The target is an HPt domain-containing protein from Roseivivax.

Target sequence: MIDTKRISELRAELGSECFAEVAALFMADLESALGTIDPARADAVAQFHLVKGLALNLGFRDFAQLCSRIEAKDASAEDINALNRLYSTSKDALVPYLRSGDEGA

Starting minibinder sequence: MIKKKKKKSKEALEEIEKIVKIASKALKKFPNSPALELLFKYLQRLQDRFKEALKKNDEKGLKKVLKMFRFFYKRFKEELEEEKKKQ

Predicted structure:
């Protein structure tokens, strides 16, 4: 589901407090991008690239793999629904990594 | 409050301002990249947060914002290299 090695690397680079803020920024923008993604747009490939990049930064491995399997210009409504479902599951899996009590200073 | 710490924070702000100008010029070369545009908006937001923390003499805020700024600039540079490969 999520890449725990990647998450640990980000926490080490940023510290727990900065990691939580950065993760919140990435999640907010990933949610916004998912809500406006449209295969009919001329920039659909760039939209999927953005969504995948945000997911990789969050350690959402399975989400990013699904993004890579979807042809952006041929993405179906079911593809978008699958991404939204996988985002929700990935976000739930990330939550324990945001709640460490010894890093909130 | 040590004047040496205040001087270092002002030097950091000058570096941040320089980096934002460099990033702005680089972004103009790739106007159709939502990823670069988003990362640049984070850099601008963090520049503003750094200025605010400096006005408030918030040492913890200055350290946090600088760390986040350096992280997002690293990501900006990485994404810029990806955009260059597409050309």
């Amino acid at each position: 589901m999520i890449d725990t090695k990647r998450i640990s690397e980000l926490r080490a680079e940023l510290g727990s407090e900065c990691f939580a803020e950065v993760a919140a920024l990435f999640m907010a923008d990933l949610e916004s991008a998912l809500g406006t993604i449209d295969p009919a747009r001329a920039d659909a490939v760039a939209q999927f690239h953005l969504v995948k990049g945000l997911a990789l930064n969050l350690g959402f491995r399975d989400f990013a793999q699904l993004c890579s399997r979807i042809e952006a210009k041929d993405a179906s409504a079911e593809d978008i629904n699958a991404l939204n479902r996988l985002y929700s599951t990935s976000k739930d899996a990330l939550v324990p990594y945001l709640r460490s009590g010894d890093e909130g200073a | 409050m040590i004047k040496k710490k205040k001087k270092k924070s002002k030097e950091a702000l000058e570096e941040i301002e320089k980096i934002v100008k460099i990033a702005s010029k680089a972004l103009k070369k790739f106007p159709n990249s939502p990823a670069l545009e988003l990362l640049f908006k984070y850099l601008q937001r963090l520049q503003d947060r750094f200025k605010e923390a400096l006005k408030k003499n918030d040492e913890k805020g200055l350290k946090k914002v600088l760390k986040m700024f350096r992280f997002f600039y690293k990501r900006f540079k990485e994404e810029l290299e990806e955009e260059k490969k597409k050309q």

Every structure here is computed, and every effect comes from comparing predicted interfaces rather than from measurement.

The first step makes two replacements in the binder's third helix, Lys67 to Phe and Lys74 to Tyr. Lys67 lies against the target's Leu14 and Cys18, while Lys74 has no lasting partner. With this pair, the predicted association deteriorates sharply, and the starting design remains the current lead. Phe67 keeps Cys18 but loses Leu14, Tyr74 stays unengaged, and a salt bridge appears between binder Arg45 and target Asp29. A rigid ring may follow this surface less well than a flexible lysine, though either replacement could be responsible.

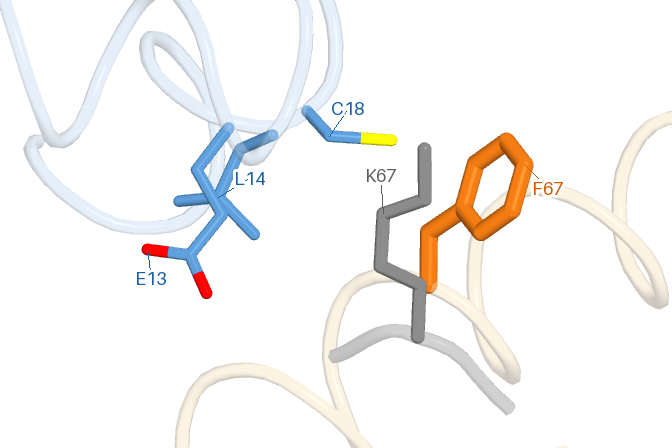
Lys67 to Phe beside target Glu13, Leu14 and Cys18, with the old side chain in gray, the new one in orange and target residues in blue. In every panel, a dashed line is a polar contact in that particular model; the text goes by what most predictions agree on, which may be fewer bonds.

Arg45 to Leu, in the second helix, replaces a side chain that only grazes the target's Leu25. The replacement leaves predicted affinity about unchanged and is not kept. Leucine brushes Leu25 just as lightly, which suggests a position too peripheral for its charge to matter much.

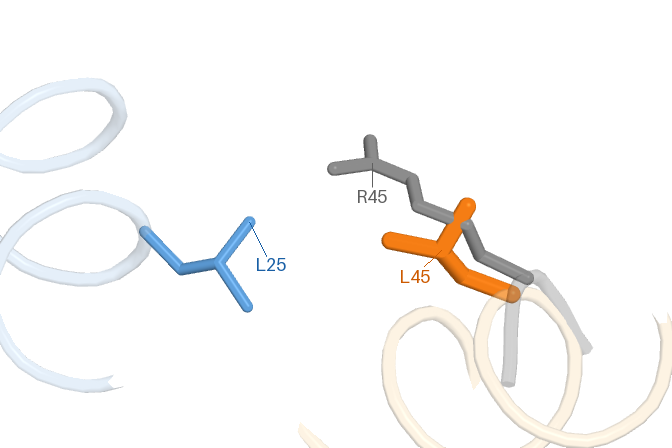
Arg45 to Leu beside target Leu25.

The next step pairs Lys64 to Arg with Glu79 to Leu, both in the third helix. Lys64 rests on the target's Glu17 and Cys18 and forms salt bridges with Glu17 and Glu21; Glu79 hydrogen-bonds to target His49. Modelled binding moves in no clear direction, and the current lead stays. Arg64 retains only the Cys18 contact, and Leu79 has no regular partner. The lost polar interactions may be worth little on balance, perhaps because water competes for them.

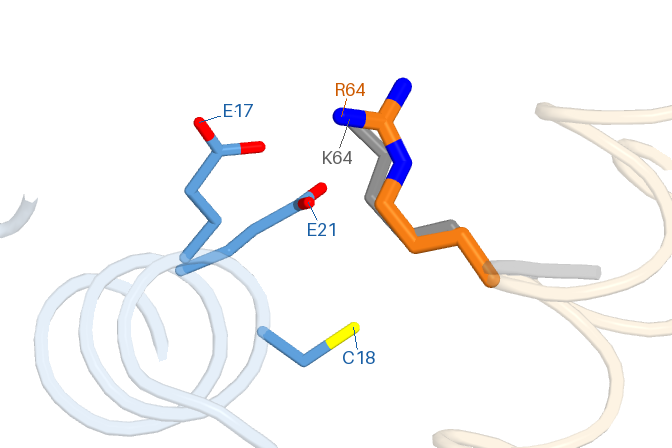
Lys64 to Arg near target Glu17, Cys18 and Glu21.

Phe72 to Trp enlarges a third-helix ring seated on the target's Val22, Leu25 and Phe26. Relative to the current lead, computed affinity decreases greatly, so phenylalanine stays. Tryptophan touches the same residues, but binder Tyr42 loses its hydrogen bond to the backbone of target Leu25. The larger ring probably disturbs how the neighbouring helices settle on this hydrophobic patch.

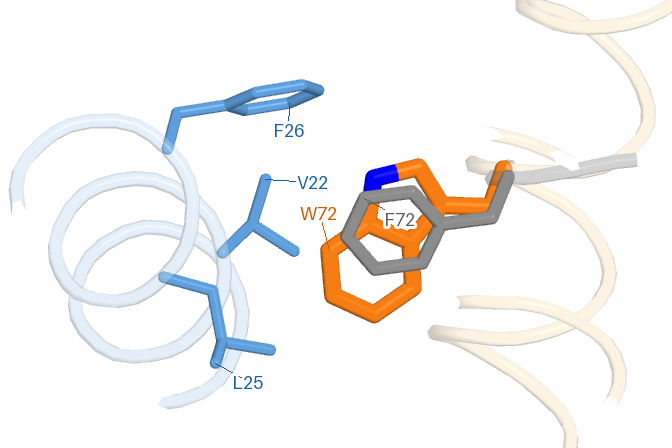
Phe72 to Trp against target Val22, Leu25 and Phe26.

Phe71 to Ile comes together with Glu79 to Tyr. In the third helix, Phe71 spans the target's Leu14, Val22 and Phe26, and Glu79 bonds to its His49. In the prediction, this variant behaves as a badly compromised binder and is set aside. Ile71 reaches only Leu14, while Tyr79 trades the hydrogen bond for contact with target Gly53. Reduced hydrophobic coverage is a likely cause, although the pair does not isolate it.

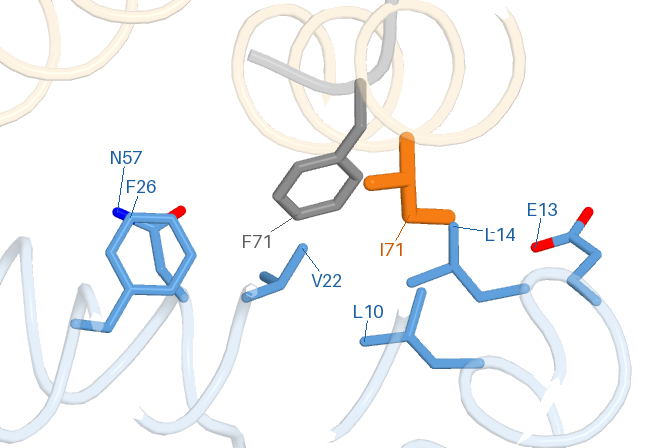
Phe71 to Ile among target residues including Leu14, Val22 and Phe26.

Phe71 to His changes that same ring alone, again starting from contacts with target Leu14, Val22 and Phe26. With histidine, the modelled association becomes much weaker, and the current lead stands. His71 touches the target's Leu10 and Leu14 but leaves Val22 and Phe26. Elsewhere, binder Pro34 parts from target Ala46, and binder Tyr42 loses its backbone hydrogen bond to target Leu25. A smaller, more polar ring is apparently a poor match for this oily surface.

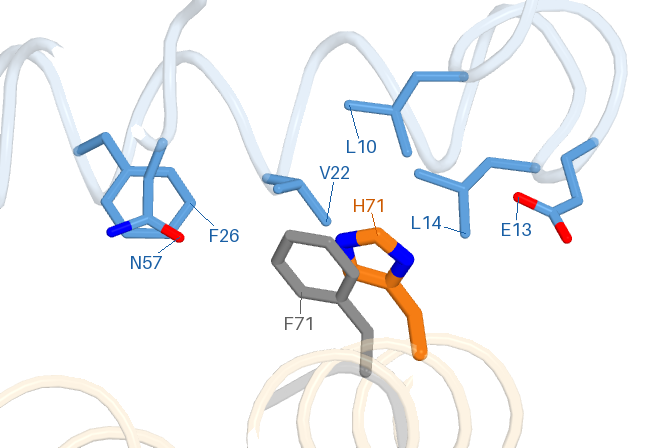
Phe71 to His among target residues including Leu10, Leu14, Val22 and Phe26.

Tyr42 to His alters the second helix, where the tyrosine lies across the target's Leu25, Phe26 and Asp29 and hydrogen-bonds to both Asp29 and the Leu25 backbone. The replacement raises predicted affinity, and this variant becomes the current lead. His42 keeps the packing against Leu25 and the bond to Asp29, giving up the rest. The contacts alone do not explain the gain, but a compact polar ring may be easier to accommodate beside the carboxylate.

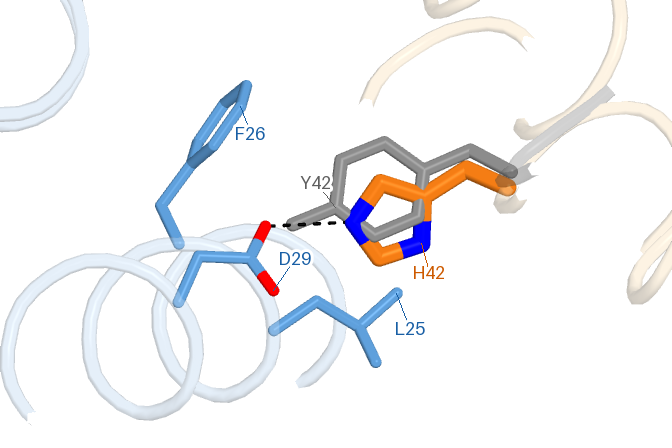
Tyr42 to His beside target Leu25, Phe26 and Asp29.

The following step combines Arg49 to Lys with Phe71 to Asn. Arg49, in the binder's second helix, forms a salt bridge with target Glu21, and Phe71 covers target Leu14, Val22 and Phe26. The direction of computed binding is steeply downward, and neither replacement is kept. Lys49 fails to hold the bridge, Asn71 retains only Leu14, and binder Arg75 now leans on target Asn57. Both losses may contribute, and positive charge alone seems insufficient to preserve this salt bridge.

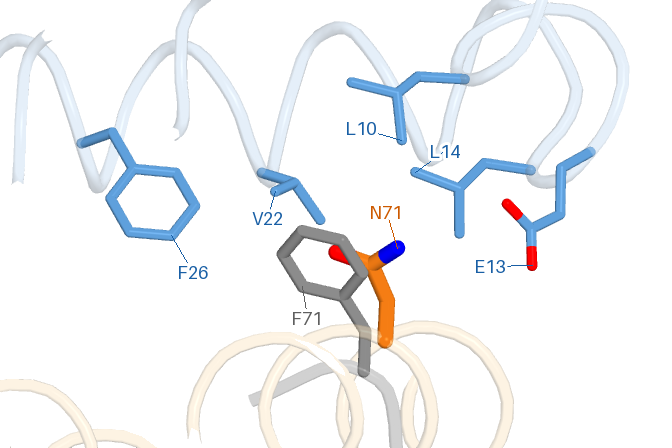
Phe71 to Asn among target residues including Leu14, Val22 and Phe26.

Arg45 to Gly removes a second-helix side chain that has no persistent target contact in the current lead. Predicted affinity is maintained, and the lead is unchanged. Glycine makes no contact either. Together with the earlier leucine, this suggests that the interface asks little of position 45.

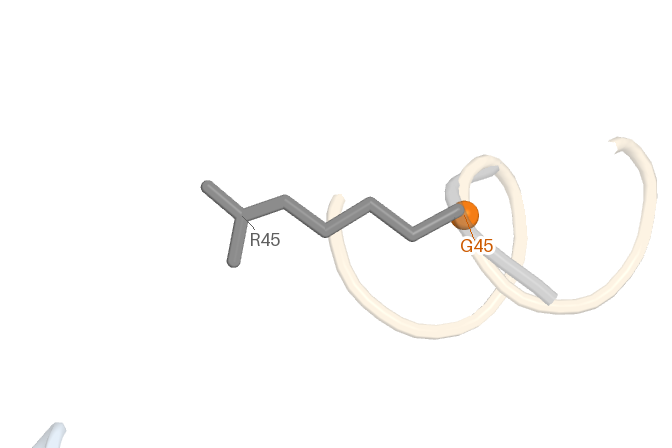
Arg45 to Gly, with no target residue near enough to be drawn.

Asn32 to Ser, in a binder loop, accompanies Leu38 to Phe in the second helix. Asn32 does not engage the target, whereas Leu38 meets its Asp29 and Leu54. The variant is modelled as roughly equivalent to the current lead and is not adopted. Ser32 stays free, and Phe38 keeps Asp29 while exchanging Leu54 for target Leu50. Binder His42 gains packing against Asp29, but binder Glu79 loses its bond to target His49, so gains and losses may cancel.

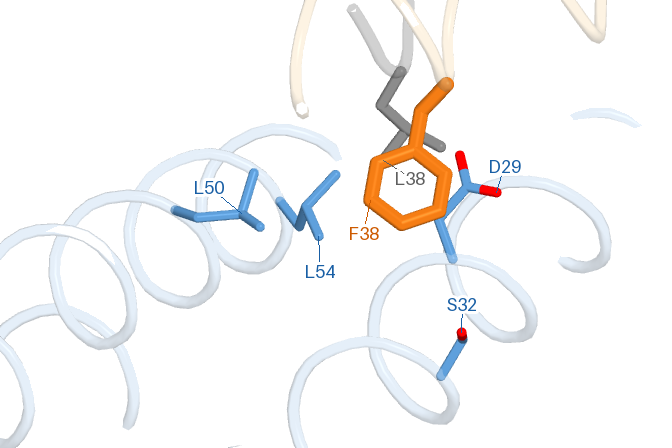
Leu38 to Phe near target Asp29, Ser32, Leu50 and Leu54.

Ala35 to Thr and Leu38 to Val fall about a turn apart on the second helix. Ala35 skims the target's His49 and Leu50, and Leu38 sits against its Asp29 and Leu54. With these replacements, the predicted association improves, and both pass into the current lead. Thr35 touches as lightly as alanine, Val38 contacts Asp29 and Leu50, and binder Pro34 now reaches Leu50 too. Since Phe38 also meets Leu50 without benefit, the explanation may be a snugger seating of this whole end of the helix, for which neither replacement can be credited alone.

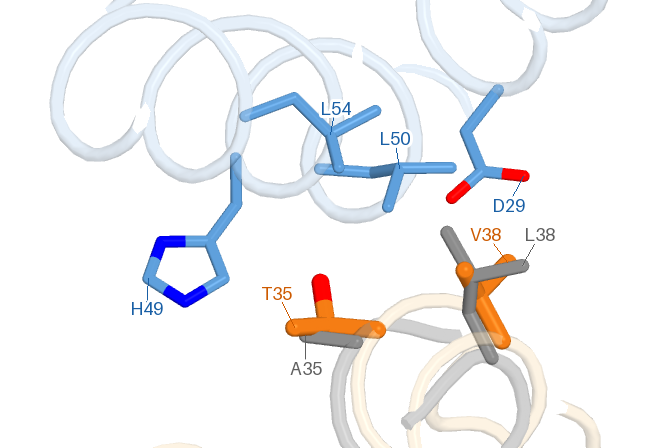
Leu38 to Val and Ala35 to Thr near target Asp29, His49, Leu50 and Leu54.

Val65 to Ala trims a third-helix residue with no stable partner on the target. It leaves computed affinity essentially where it is, and valine is retained. Alanine is equally uninvolved, so the lost bulk probably does little to support the interface.

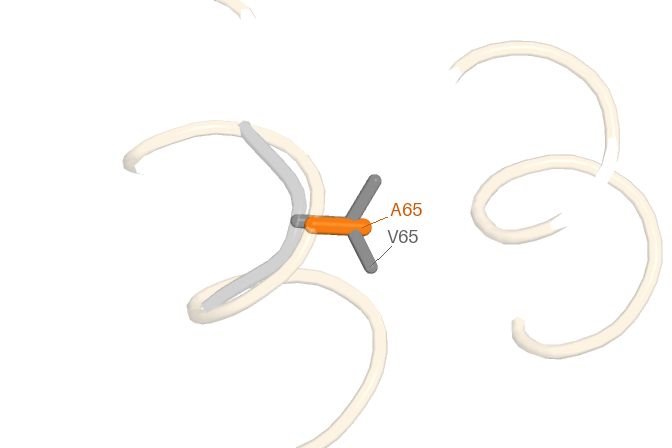
Val65 to Ala, with no target residue close enough to appear.

Met68 to Ile places a branched side chain where the third helix meets the target's Cys18, Glu21 and Val22. Predicted binding shows no real movement, and the current lead keeps methionine. Isoleucine contacts the same residues, implying that this site accepts more than one hydrophobic shape of similar size.

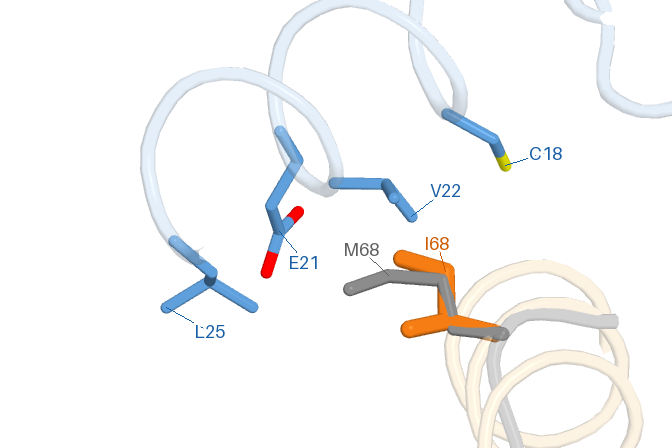
Met68 to Ile beside target Cys18, Glu21, Val22 and Leu25.

Arg49 to Ile and Glu79 to Ala replace the binder's salt-bridge partner for target Glu21 and a residue that both bonds to and rests on target His49. Against the current lead, modelled affinity decreases steeply, and the pair is dropped. Neither new side chain holds on to the target. Because an earlier variant tolerates leucine at position 79, suspicion falls more on the loss of Arg49, though Ala79 may add to the cost.

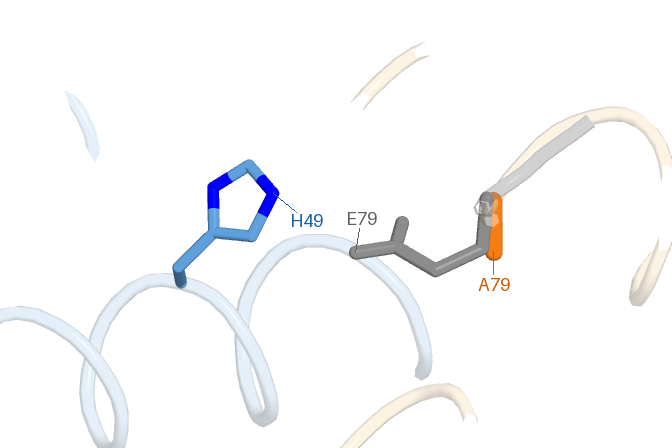
Glu79 to Ala beside target His49.

Arg49 to Met is next combined with Met68 to Ile. The arginine pairs with target Glu21, and Met68 lies on target Cys18, Glu21 and Val22. This variant is predicted to be a weaker binder and is not carried forward. Ile68 preserves its site's contacts, but Met49 finds no partner. As Ile68 alone is neutral in the same lead, the decline points to position 49 and probably to its missing salt bridge.

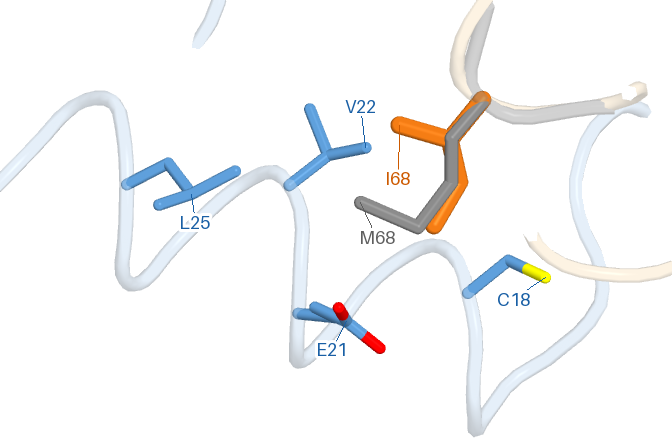
Met68 to Ile in the paired variant, with target Cys18, Glu21, Val22 and Leu25.

Arg49 to Trp with Met68 to Arg moves the positive charge from the position that bridges to target Glu21 to the one covering target Cys18, Glu21 and Val22. With this exchange, the computed association deteriorates severely, and the current lead remains. Trp49 lies on target Leu25, while Arg68 bridges to Glu21 and touches Val22. The binder also shifts: its Val38 leaves target Asp29 and Leu50, its Pro34 moves from target Ala46 to His49, and its Lys74 pairs with target Glu13. A bridge to Glu21 from another position apparently cannot make up for the disturbed fit.

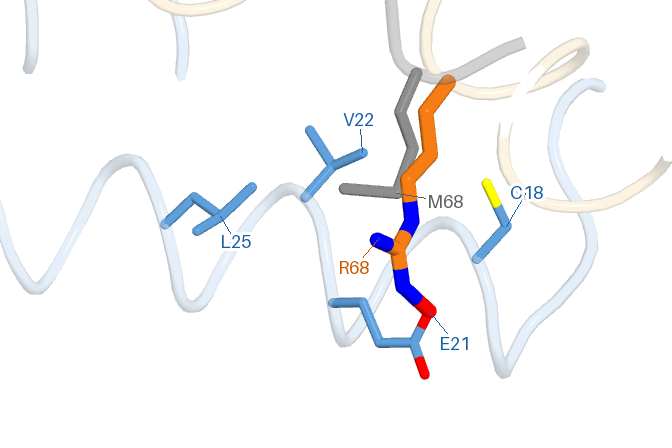
Met68 to Arg beside target Cys18, Glu21, Val22 and Leu25.

Pro34 to Leu changes the beginning of the second helix, where proline contacts the target's Ala46 and Leu50. The replacement raises modelled affinity and joins the current lead. Leucine keeps both partners and extends to target Gln47. Its longer hydrophobic side chain plausibly covers more of this target helix than the compact proline ring can.

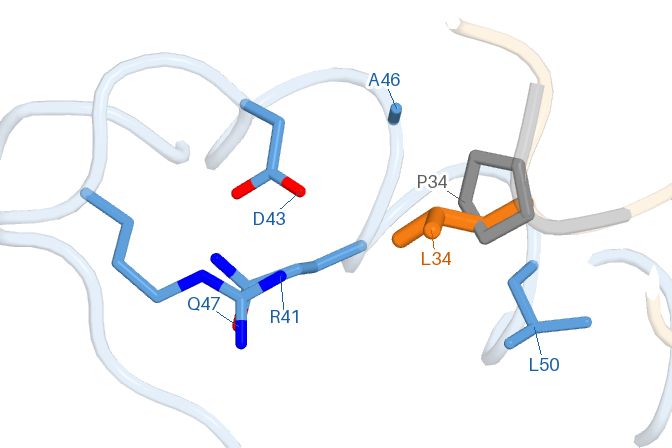
Pro34 to Leu among target residues including Ala46, Gln47 and Leu50.

Arg75 to Leu replaces a third-helix residue that hydrogen-bonds to target Asn57 while lying near the like charge of target Arg6. Expected affinity stays about level with that of the current lead, which keeps arginine. Leu75 settles against target Phe26, and binder Lys74 gains a salt bridge to target Glu13. The new contacts and the relief of repulsion may only offset the lost hydrogen bond.

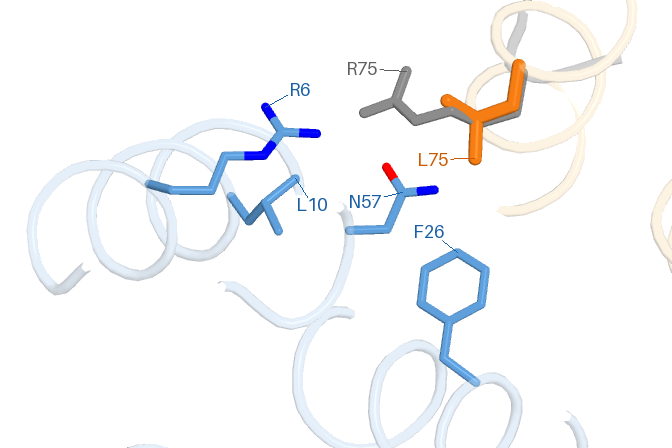
Arg75 to Leu near target Arg6, Leu10, Phe26 and Asn57.

The best design overall carries Pro34 to Leu, Ala35 to Thr, Leu38 to Val and Tyr42 to His, all in the second helix. It is predicted to bind far better than the starting design, and its interface is modelled with confidence.

Final sequence: MIKKKKKKSKEALEEIEKIVKIASKALKKFPNSLTLEVLFKHLQRLQDRFKEALKKNDEKGLKKVLKMFRFFYKRFKEELEEEKKKQ

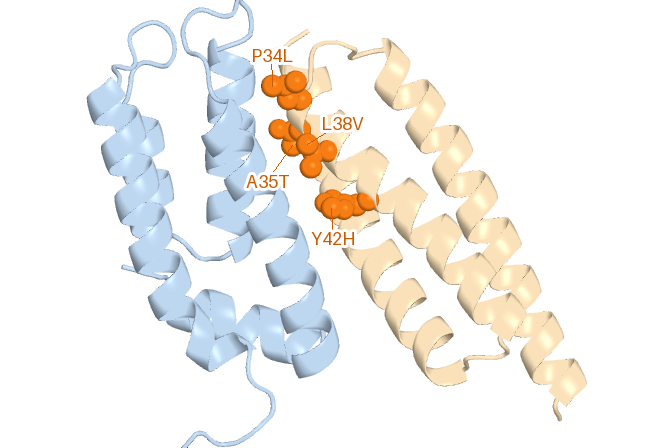
The whole final complex, with the target in pale blue, the binder in pale orange and side chains that differ from the start as orange spheres.

For this target, the predictions favor phenylalanines at binder positions 71 and 72, covering the hydrophobic patch of target Leu14, Val22, Leu25 and Phe26, and arginine at binder position 49 to pair with target Glu21. Beside them, binder position 68 accepts methionine or isoleucine, and Lys67 lies along target Leu14 and Cys18. In the second helix, they favor histidine at 42, bonded to target Asp29, leucine at 34 against target Ala46, Gln47 and Leu50, and Thr35 and Val38 taken together.

The predictions argue against smaller or polar side chains at binder position 71, tryptophan at 72, giving up Arg49, and the aromatic pair at 67 and 74. Binder positions 45, 65 and 75 tolerate the replacements tried, as do 64 and 79 when changed together to arginine and leucine, but none of these brings a predicted gain.